# Fitting an antibody Fv to a helical face of Cas2

The binder covers a mostly helical surface of the CRISPR-associated endoribonuclease Cas2 from Ferroacidibacillus organovorans. A stretch rich in lysine and arginine lies there beside a more hydrophobic patch.

Target sequence: MAIGRSFYLICYDIRDQKRWRKCHKLLKSYGAPLQYSIFQCHLSKTTMSKLRWELSVIFAEEDSLLIAPIHDADVNRIVQWNVKNIIEKKEDRFKLF

Starting Fv: VH: DVQLKQSGSSLVQPSQSLSVTCTVSGFSLTGYRVHWVRQSPGKGLEWLGVIYILGNTDYNAAFISRLSITKDNSKSQVFFKMNSLQARDTAIYYCARERYDLDADDGIDYWGQGTSVTVSS VL: DIQVTQTPSSLSASLGGKVTITCKTSQDVYNFLAWYQHKPGKGPRLLIHYASTLQPGIPSRFSGSGSGRDYSFSISNLEPEDIATYYCLQDFPSDTFGGGTKLEIK

The two are predicted to dock like this:
Amino acid sequence: MAIGRSFYLICYDIRDQKRWRKCHKLLKSYGAPLQYSIFQCHLSKTTMSKLRWELSVIFAEEDSLLIAPIHDADVNRIVQWNVKNIIEKKEDRFKLF
Amino acid sequence: DVQLKQSGSSLVQPSQSLSVTCTVSGFSLTGYRVHWVRQSPGKGLEWLGVIYILGNTDYNAAFISRLSITKDNSKSQVFFKMNSLQARDTAIYYCARERYDLDADDGIDYWGQGTSVTVSS
Amino acid sequence: DIQVTQTPSSLSASLGGKVTITCKTSQDVYNFLAWYQHKPGKGPRLLIHYASTLQPGIPSRFSGSGSGRDYSFSISNLEPEDIATYYCLQDFPSDTFGGGTKLEIK
Repeated sequence: MAIGRSFYLICYDIRDQKRWRKCHKLLKSYGAPLQYSIFQCHLSKTTMSKLRWELSVIFAEEDSLLIAPIHDADVNRIVQWNVKNIIEKKEDRFKLF
Repeated sequence: DVQLKQSGSSLVQPSQSLSVTCTVSGFSLTGYRVHWVRQSPGKGLEWLGVIYILGNTDYNAAFISRLSITKDNSKSQVFFKMNSLQARDTAIYYCARERYDLDADDGIDYWGQGTSVTVSS
Repeated sequence: DIQVTQTPSSLSASLGGKVTITCKTSQDVYNFLAWYQHKPGKGPRLLIHYASTLQPGIPSRFSGSGSGRDYSFSISNLEPEDIATYYCLQDFPSDTFGGGTKLEIK
């Protein structure tokens, strides 16, 4: 049984410095920053579900979160300029758990 | 009991590579990050890098060209490799766990015993 | 890269006295600065995180303060067990130790 990973764009707006730090450090364990409050992740659905739960523990009512799955066919169509950790489809010999 | 056990002391010739294995117990590498820090004579503590739960890494920019951190979750082991050692790399090398509790304070809380590395001239 | 300047590099003080160590950062680190105690033969011990929050089990004679680019750490009522080297760590968004302060007690 093959377990696939999808690309996700994760955007957040957190109003508290401590919660912002926790969120950023959490996301560093799952993916790479693209901008100050924007991350890319390449995760299975199961791992994304765990991440969403962990994010829900951090976030307060005043915060916002956007998680956008990116279809594999669209990854190479993303327009990127001056991005430190470019989103790209790579050959993958191993799956991370 | 949280424990990080490091491979023993090393005497390394100049230009050779250092390998240190950090074996952890009392926690899972799938849930915690592991940092590497060294203490050199006269220079104090210096952060080298971190490996995250999914195996991605960040390195100190001064070391990125010669440093590799990897792990094997099933063996509870983190592997530190540094190439092209010189006398200035003589130091005690530590692995350390970063506590990250969603509702509590975080920080590097448990440290290995240290691996003394001497680069002979 | 964020530079962290810790002063002084060493100091000597009397038992029962008070010492203060400072760390300055090259840019605002928003209180993401920690203080560690390091004794020979042991791994460093976290004392204070988020500039001023004392770790559980750490005596209240240890304290931290500061904001922006300027942070201070103090030990009051010095005891012989406080002989150590002390480090600040800027721990977000990157990790940078200060140069350390070797404390001796006369």

All structures and binding effects here come from computed models of the complex, not from measurement. Numbering is sequential along each chain. Binder residues carry VH or VL, and all others belong to Cas2. Each variant is made from, and compared with, the best design so far, called the reference.

## VL F32->E

VL F32 rests against Q17 and R21. How does glutamate fare in its place?

Prediction: Binding is reduced, and the variant cannot be placed reliably. The ring may offer packing that a negative charge cannot replace.

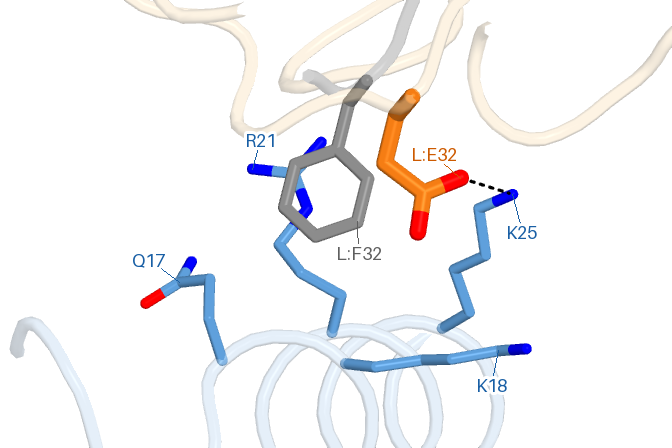
VL F32->E near Q17, K18, R21 and K25, with the old side chain gray, the new one orange and target residues blue. Only one of the repeated predictions is pictured each time, with dashes for its possible hydrogen bonds; the description keeps to bonds found in a majority of the models.

## VH A104->L

VH A104 hydrogen-bonds to K22 through its backbone. What does a larger side chain do?

Prediction: The variant ranks about level with the reference. Leucine lies against K18 and K22, apparently an even trade for the hydrogen bond.

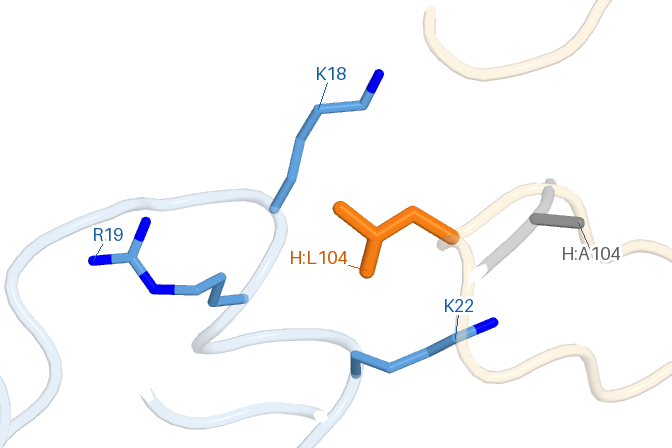
VH A104->L beside K18, R19 and K22.

## VH Y100->D and VL F32->W

VH Y100 bonds to the K22 backbone and touches K22 and L26, while VL F32 meets Q17 and R21. What if both change?

Prediction: Binding is essentially unchanged. The aspartate finds no lasting partner, and the tryptophan covers K18 and R21. A loss and a gain may cancel, or neither may matter much.

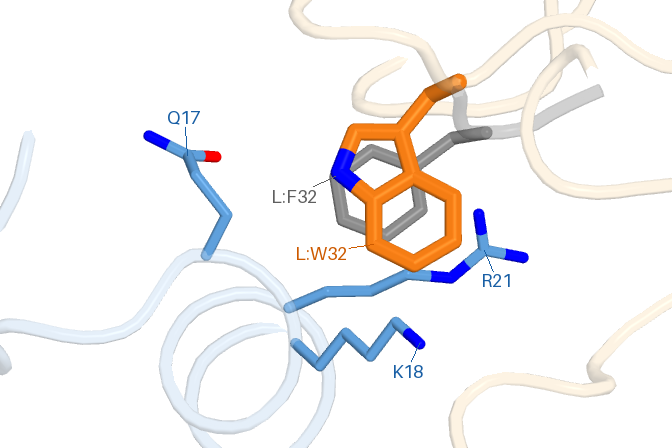
VL F32->W with Q17, K18 and R21.

## VL D91->I

VL D91 forms a salt bridge with R21. How does a nonpolar residue compare?

Prediction: Predicted affinity falls sharply, and no dependable pose emerges. The likely cause is that R21 loses a neutralizing partner.

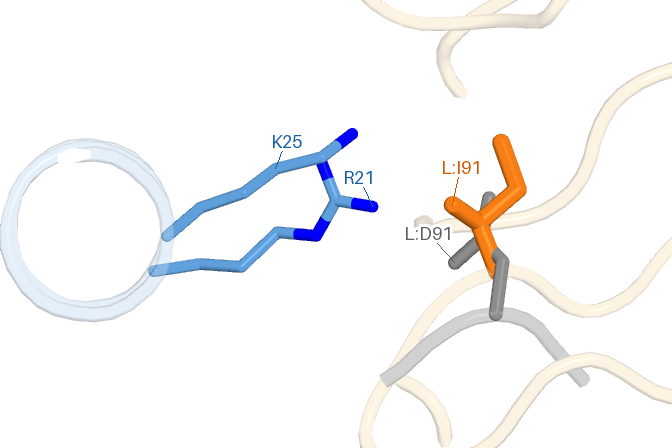
VL D91->I near R21 and K25.

## VL Y30->K

VL Y30 leans on Q17. What follows from a flexible, positive side chain?

Prediction: The replacement is predicted to be harmless. Lysine still touches Q17 and adds a hydrogen bond to Y36, with no clear benefit.

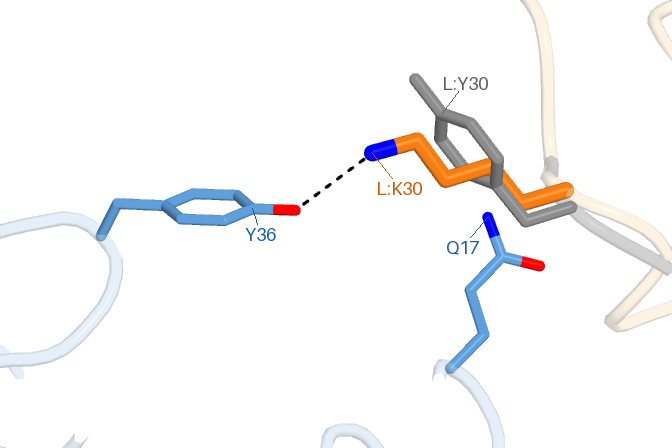
VL Y30->K with Q17 and Y36.

## VL Y30->F

Does VL Y30, lying against Q17, need its hydroxyl?

Prediction: The rank hardly moves. Phenylalanine only grazes Q17, so this contact probably contributes little.

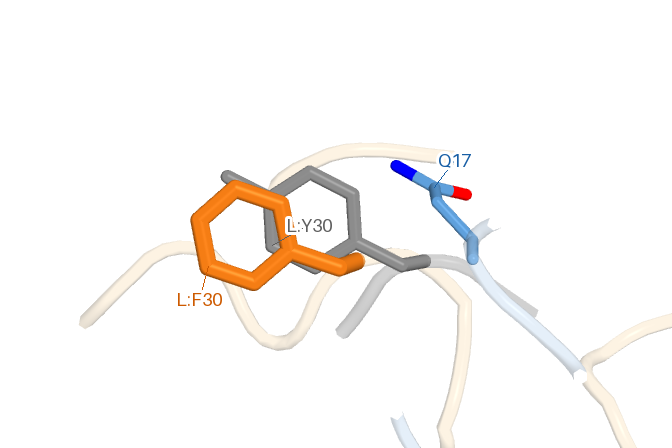
VL Y30->F beside Q17.

## VH D106->R and VL F92->L

VH D106 pairs with R21, and VL F92 contacts W20, R21, H24 and K25. What comes of reversing the charge and removing the ring?

Prediction: The pair is predicted to weaken binding, and the pose is uncertain. Repulsion between the new arginine and R21 is plausible, but the two effects cannot be separated.

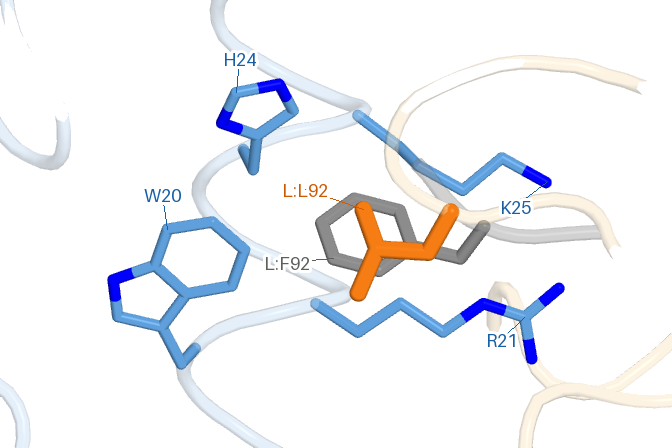
VL F92->L among W20, R21, H24 and K25.

## VH I53->L

VH I53 sits against S29. Does moving its branch point matter?

Prediction: The variant ranks higher and becomes the reference. Leucine touches the same serine, so the contacts do not explain the gain.

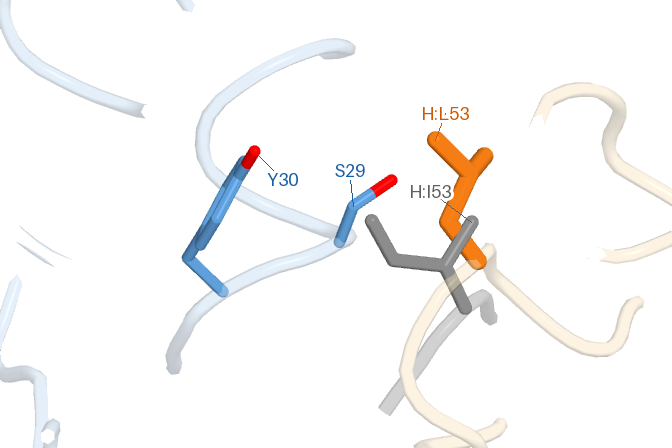
VH I53->L near S29 and Y30.

## VH D103->R

VH D103 has no stable contact with Cas2. How does a longer, oppositely charged residue fare?

Prediction: Binding is about unchanged, and the replacement is not kept. Arginine reaches V57 and VH D105 gains a salt bridge to K18, yet these bring no evident advantage.

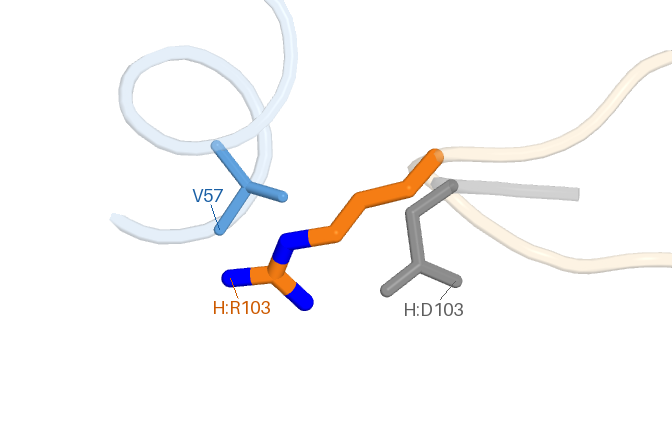
VH D103->R beside V57.

## VH Y52->D and VL F92->E

VH Y52 lies along K28 and S29, and VL F92 against W20, R21, H24 and K25. What if both become acidic?

Prediction: The variant ranks far lower, with no trustworthy pose. Complementary charge apparently cannot make up for losing both rings, though each one's share is unknown.

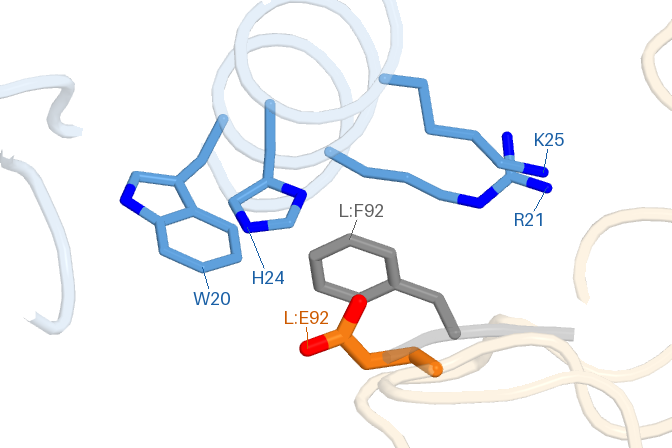
VL F92->E, laid onto the earlier design's pose, with W20, R21, H24 and K25.

## VH R33->F

In the reference, VH R33 packs against K25. What does a neutral ring do there?

Prediction: Predicted affinity rises, and the replacement is carried forward. Phenylalanine keeps the K25 contact, probably without arginine's repulsion. Among other shifts, VH L53 gains a backbone hydrogen bond to S29, VH E98 pairs with R21, and VH D106 loses its bridges to R21 and K22.

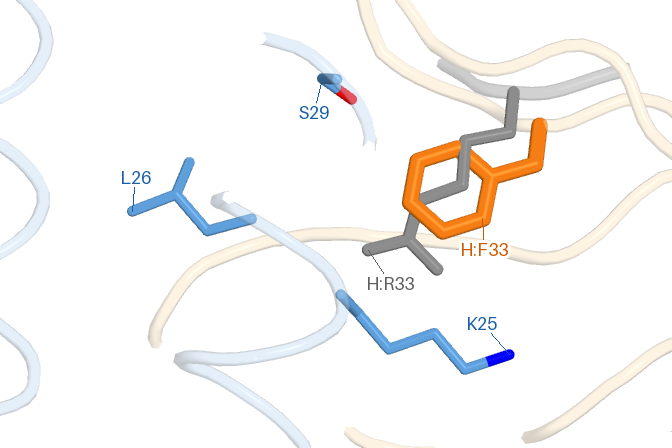
VH R33->F with K25, L26 and S29.

## VH N56->F

VH N56 hydrogen-bonds to the K28 backbone and touches S29 and the target's F94. How does a ring compare with the amide?

Prediction: The replacement is predicted to be harmful. Phenylalanine meets S29, Y30 and G31 but cannot make that hydrogen bond, which may explain the loss. Contacts from CDR-H3 also rearrange.

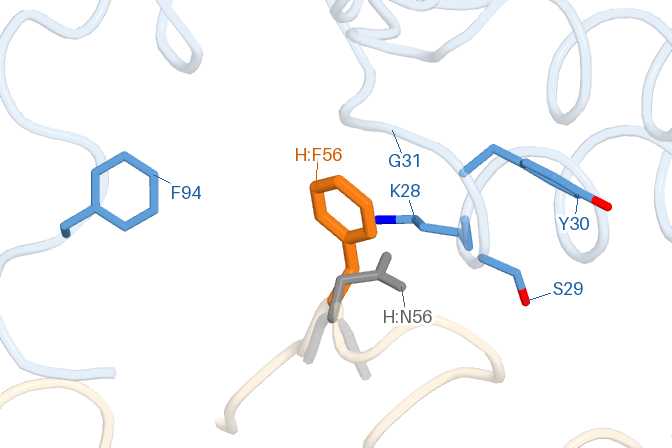
VH N56->F near the target's K28, S29, Y30, G31 and F94.

## VH Y52->A

VH Y52 covers K28 and S29. What happens when it is trimmed to a methyl group?

Prediction: Binding is reduced. Alanine scarcely reaches either residue, and VH L53, VH N56 and VH Y100 lose hydrogen bonds, while new contacts form with K84. The ring seems to help seat its neighbors.

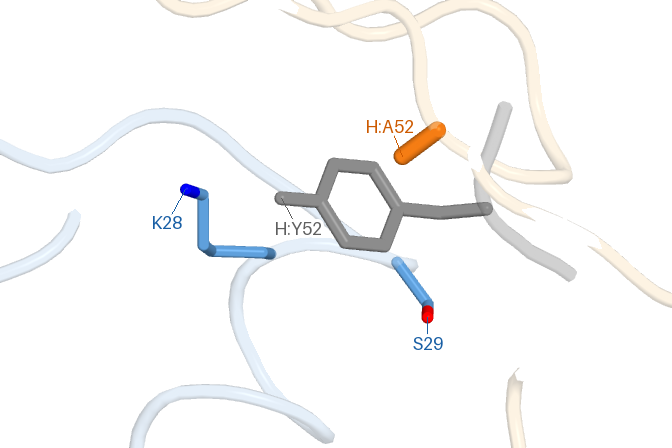
VH Y52->A beside K28 and S29.

## VL P93->I

VL P93 makes no consistent contact. What does isoleucine change?

Prediction: The replacement is predicted to strengthen binding and joins the reference. Isoleucine nestles against W20 and H24, probably burying more nonpolar surface. Elsewhere, VL F32 shifts from Q17 to K18, and VH E98 releases R21.

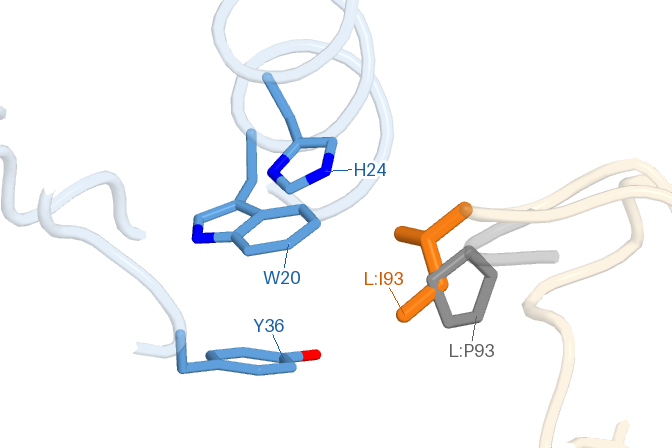
VL P93->I with W20, H24 and Y36.

## VH G55->D and VH D103->R

Neither VH G55 nor VH D103 holds a contact with Cas2. What results from replacing them together?

Prediction: Binding is improved, and both are kept. Arginine touches V57, the aspartate has no regular partner, and VH D106 gains a bridge to K25. Arginine alone was neutral in an earlier reference, so the aspartate may help indirectly, perhaps through long-range attraction, but it is never tested alone.

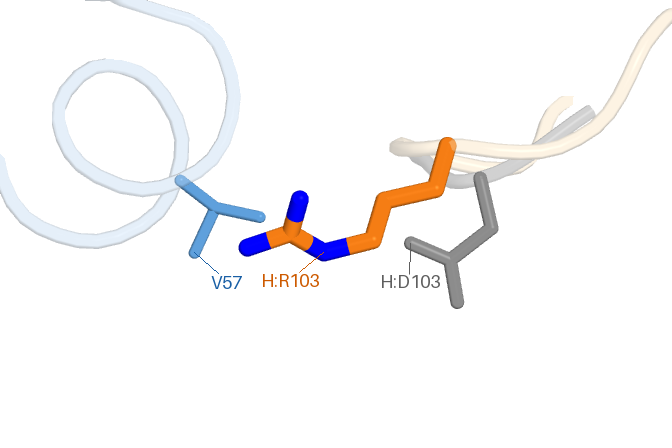
VH D103->R next to V57.

## VH Y100->F

VH Y100 bonds to the K22 backbone and lies on K22, K25 and L26. Does its hydroxyl count?

Prediction: Predicted affinity holds about steady, and tyrosine stays. Phenylalanine preserves the packing, and VH D106 gains a bridge to K22. The lost hydrogen bond appears dispensable or compensated.

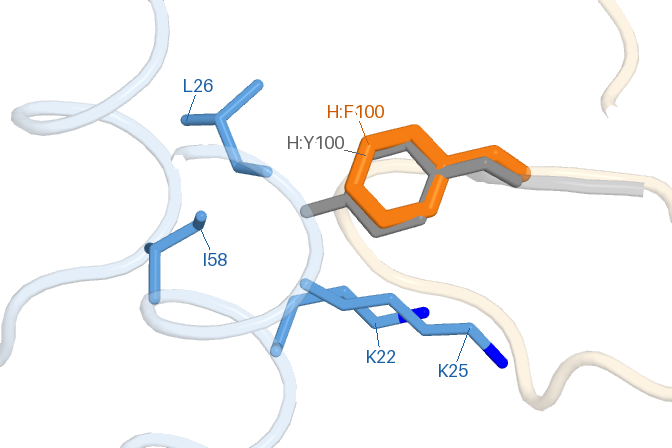
VH Y100->F among K22, K25, L26 and I58.

## VH A104->E and VL F92->D

The VH A104 backbone bonds to K22. VL F92 now touches Q17, W20 and R21, with a backbone bond to R21. How do acids fare at both positions?

Prediction: The variant ranks about the same and is not kept. Both backbone bonds survive. VL D92 and VH D105 form bridges to R21 as VL D91 and VH D106 lose theirs, suggesting that R21 simply swaps partners.

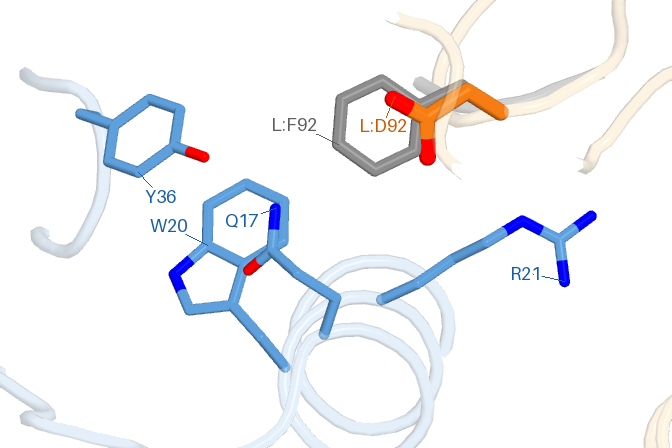
VL F92->D with Q17, W20, R21 and Y36.

## VL S94->L

VL S94 has no persistent partner on Cas2. What does leucine do here?

Prediction: Binding is effectively unchanged, so serine remains. Leucine also finds no partner, and VL F92 and VL I93 shed some contacts at little apparent cost.

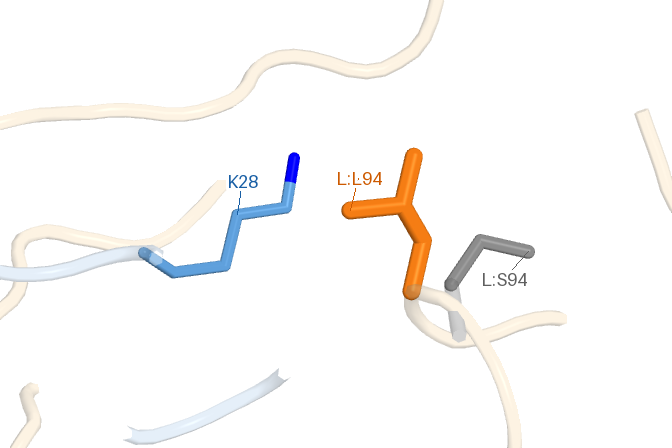
VL S94->L near K28.

## The resulting design

The best design carries VH R33->F, VH I53->L, VH G55->D, VH D103->R and VL P93->I. It ranks far higher than the start, and its interface is predicted with confidence.

Final Fv: VH: DVQLKQSGSSLVQPSQSLSVTCTVSGFSLTGYFVHWVRQSPGKGLEWLGVIYLLDNTDYNAAFISRLSITKDNSKSQVFFKMNSLQARDTAIYYCARERYDLRADDGIDYWGQGTSVTVSS VL: DIQVTQTPSSLSASLGGKVTITCKTSQDVYNFLAWYQHKPGKGPRLLIHYASTLQPGIPSRFSGSGSGRDYSFSISNLEPEDIATYYCLQDFISDTFGGGTKLEIK

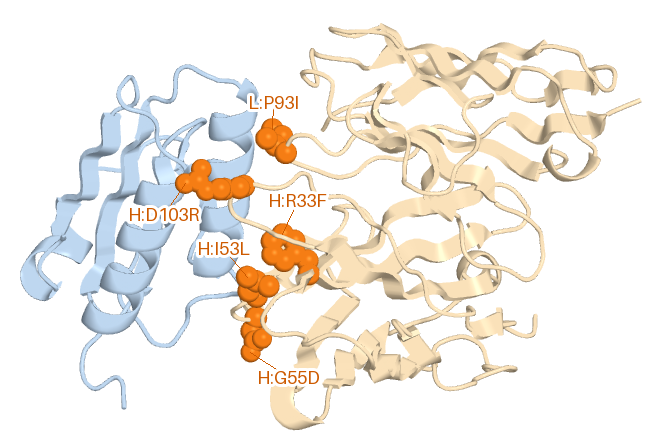
The whole final complex, with Cas2 pale blue, the binder pale orange and side chains that differ from the start as orange spheres.

## What this surface asks of a binder

The predictions favor acidic partners for the basic helix. In the final model, VL D91 pairs with R21, VH D106 with R21 and K25, VH E98 with K25, VH D105 with K18, and VH D58 with K28. The evidence is strongest for VL D91, the only one replaced alone.

They also favor rings against the long lysine and arginine side chains, at VH 33, VH 52 and VL 32. Isoleucine suits VL 93 beside W20 and H24, leucine suits VH 53, and a small hydrogen-bonding residue suits VH 56. VH D55 and VH R103 are favored as a pair. VH L102 covers the hydrophobic patch of L26, W53, V57 and I58, although no variant tests it. VL 30, VL 94, VH 100 and VH 104 tolerate the replacements tried.

The predictions argue against making VL 91 nonpolar, shrinking VH 52 or putting a bulky ring at VH 56. They also discourage trading the ring at VL 32 for an acid: even on this positive surface, negative charge is no dependable substitute for packing.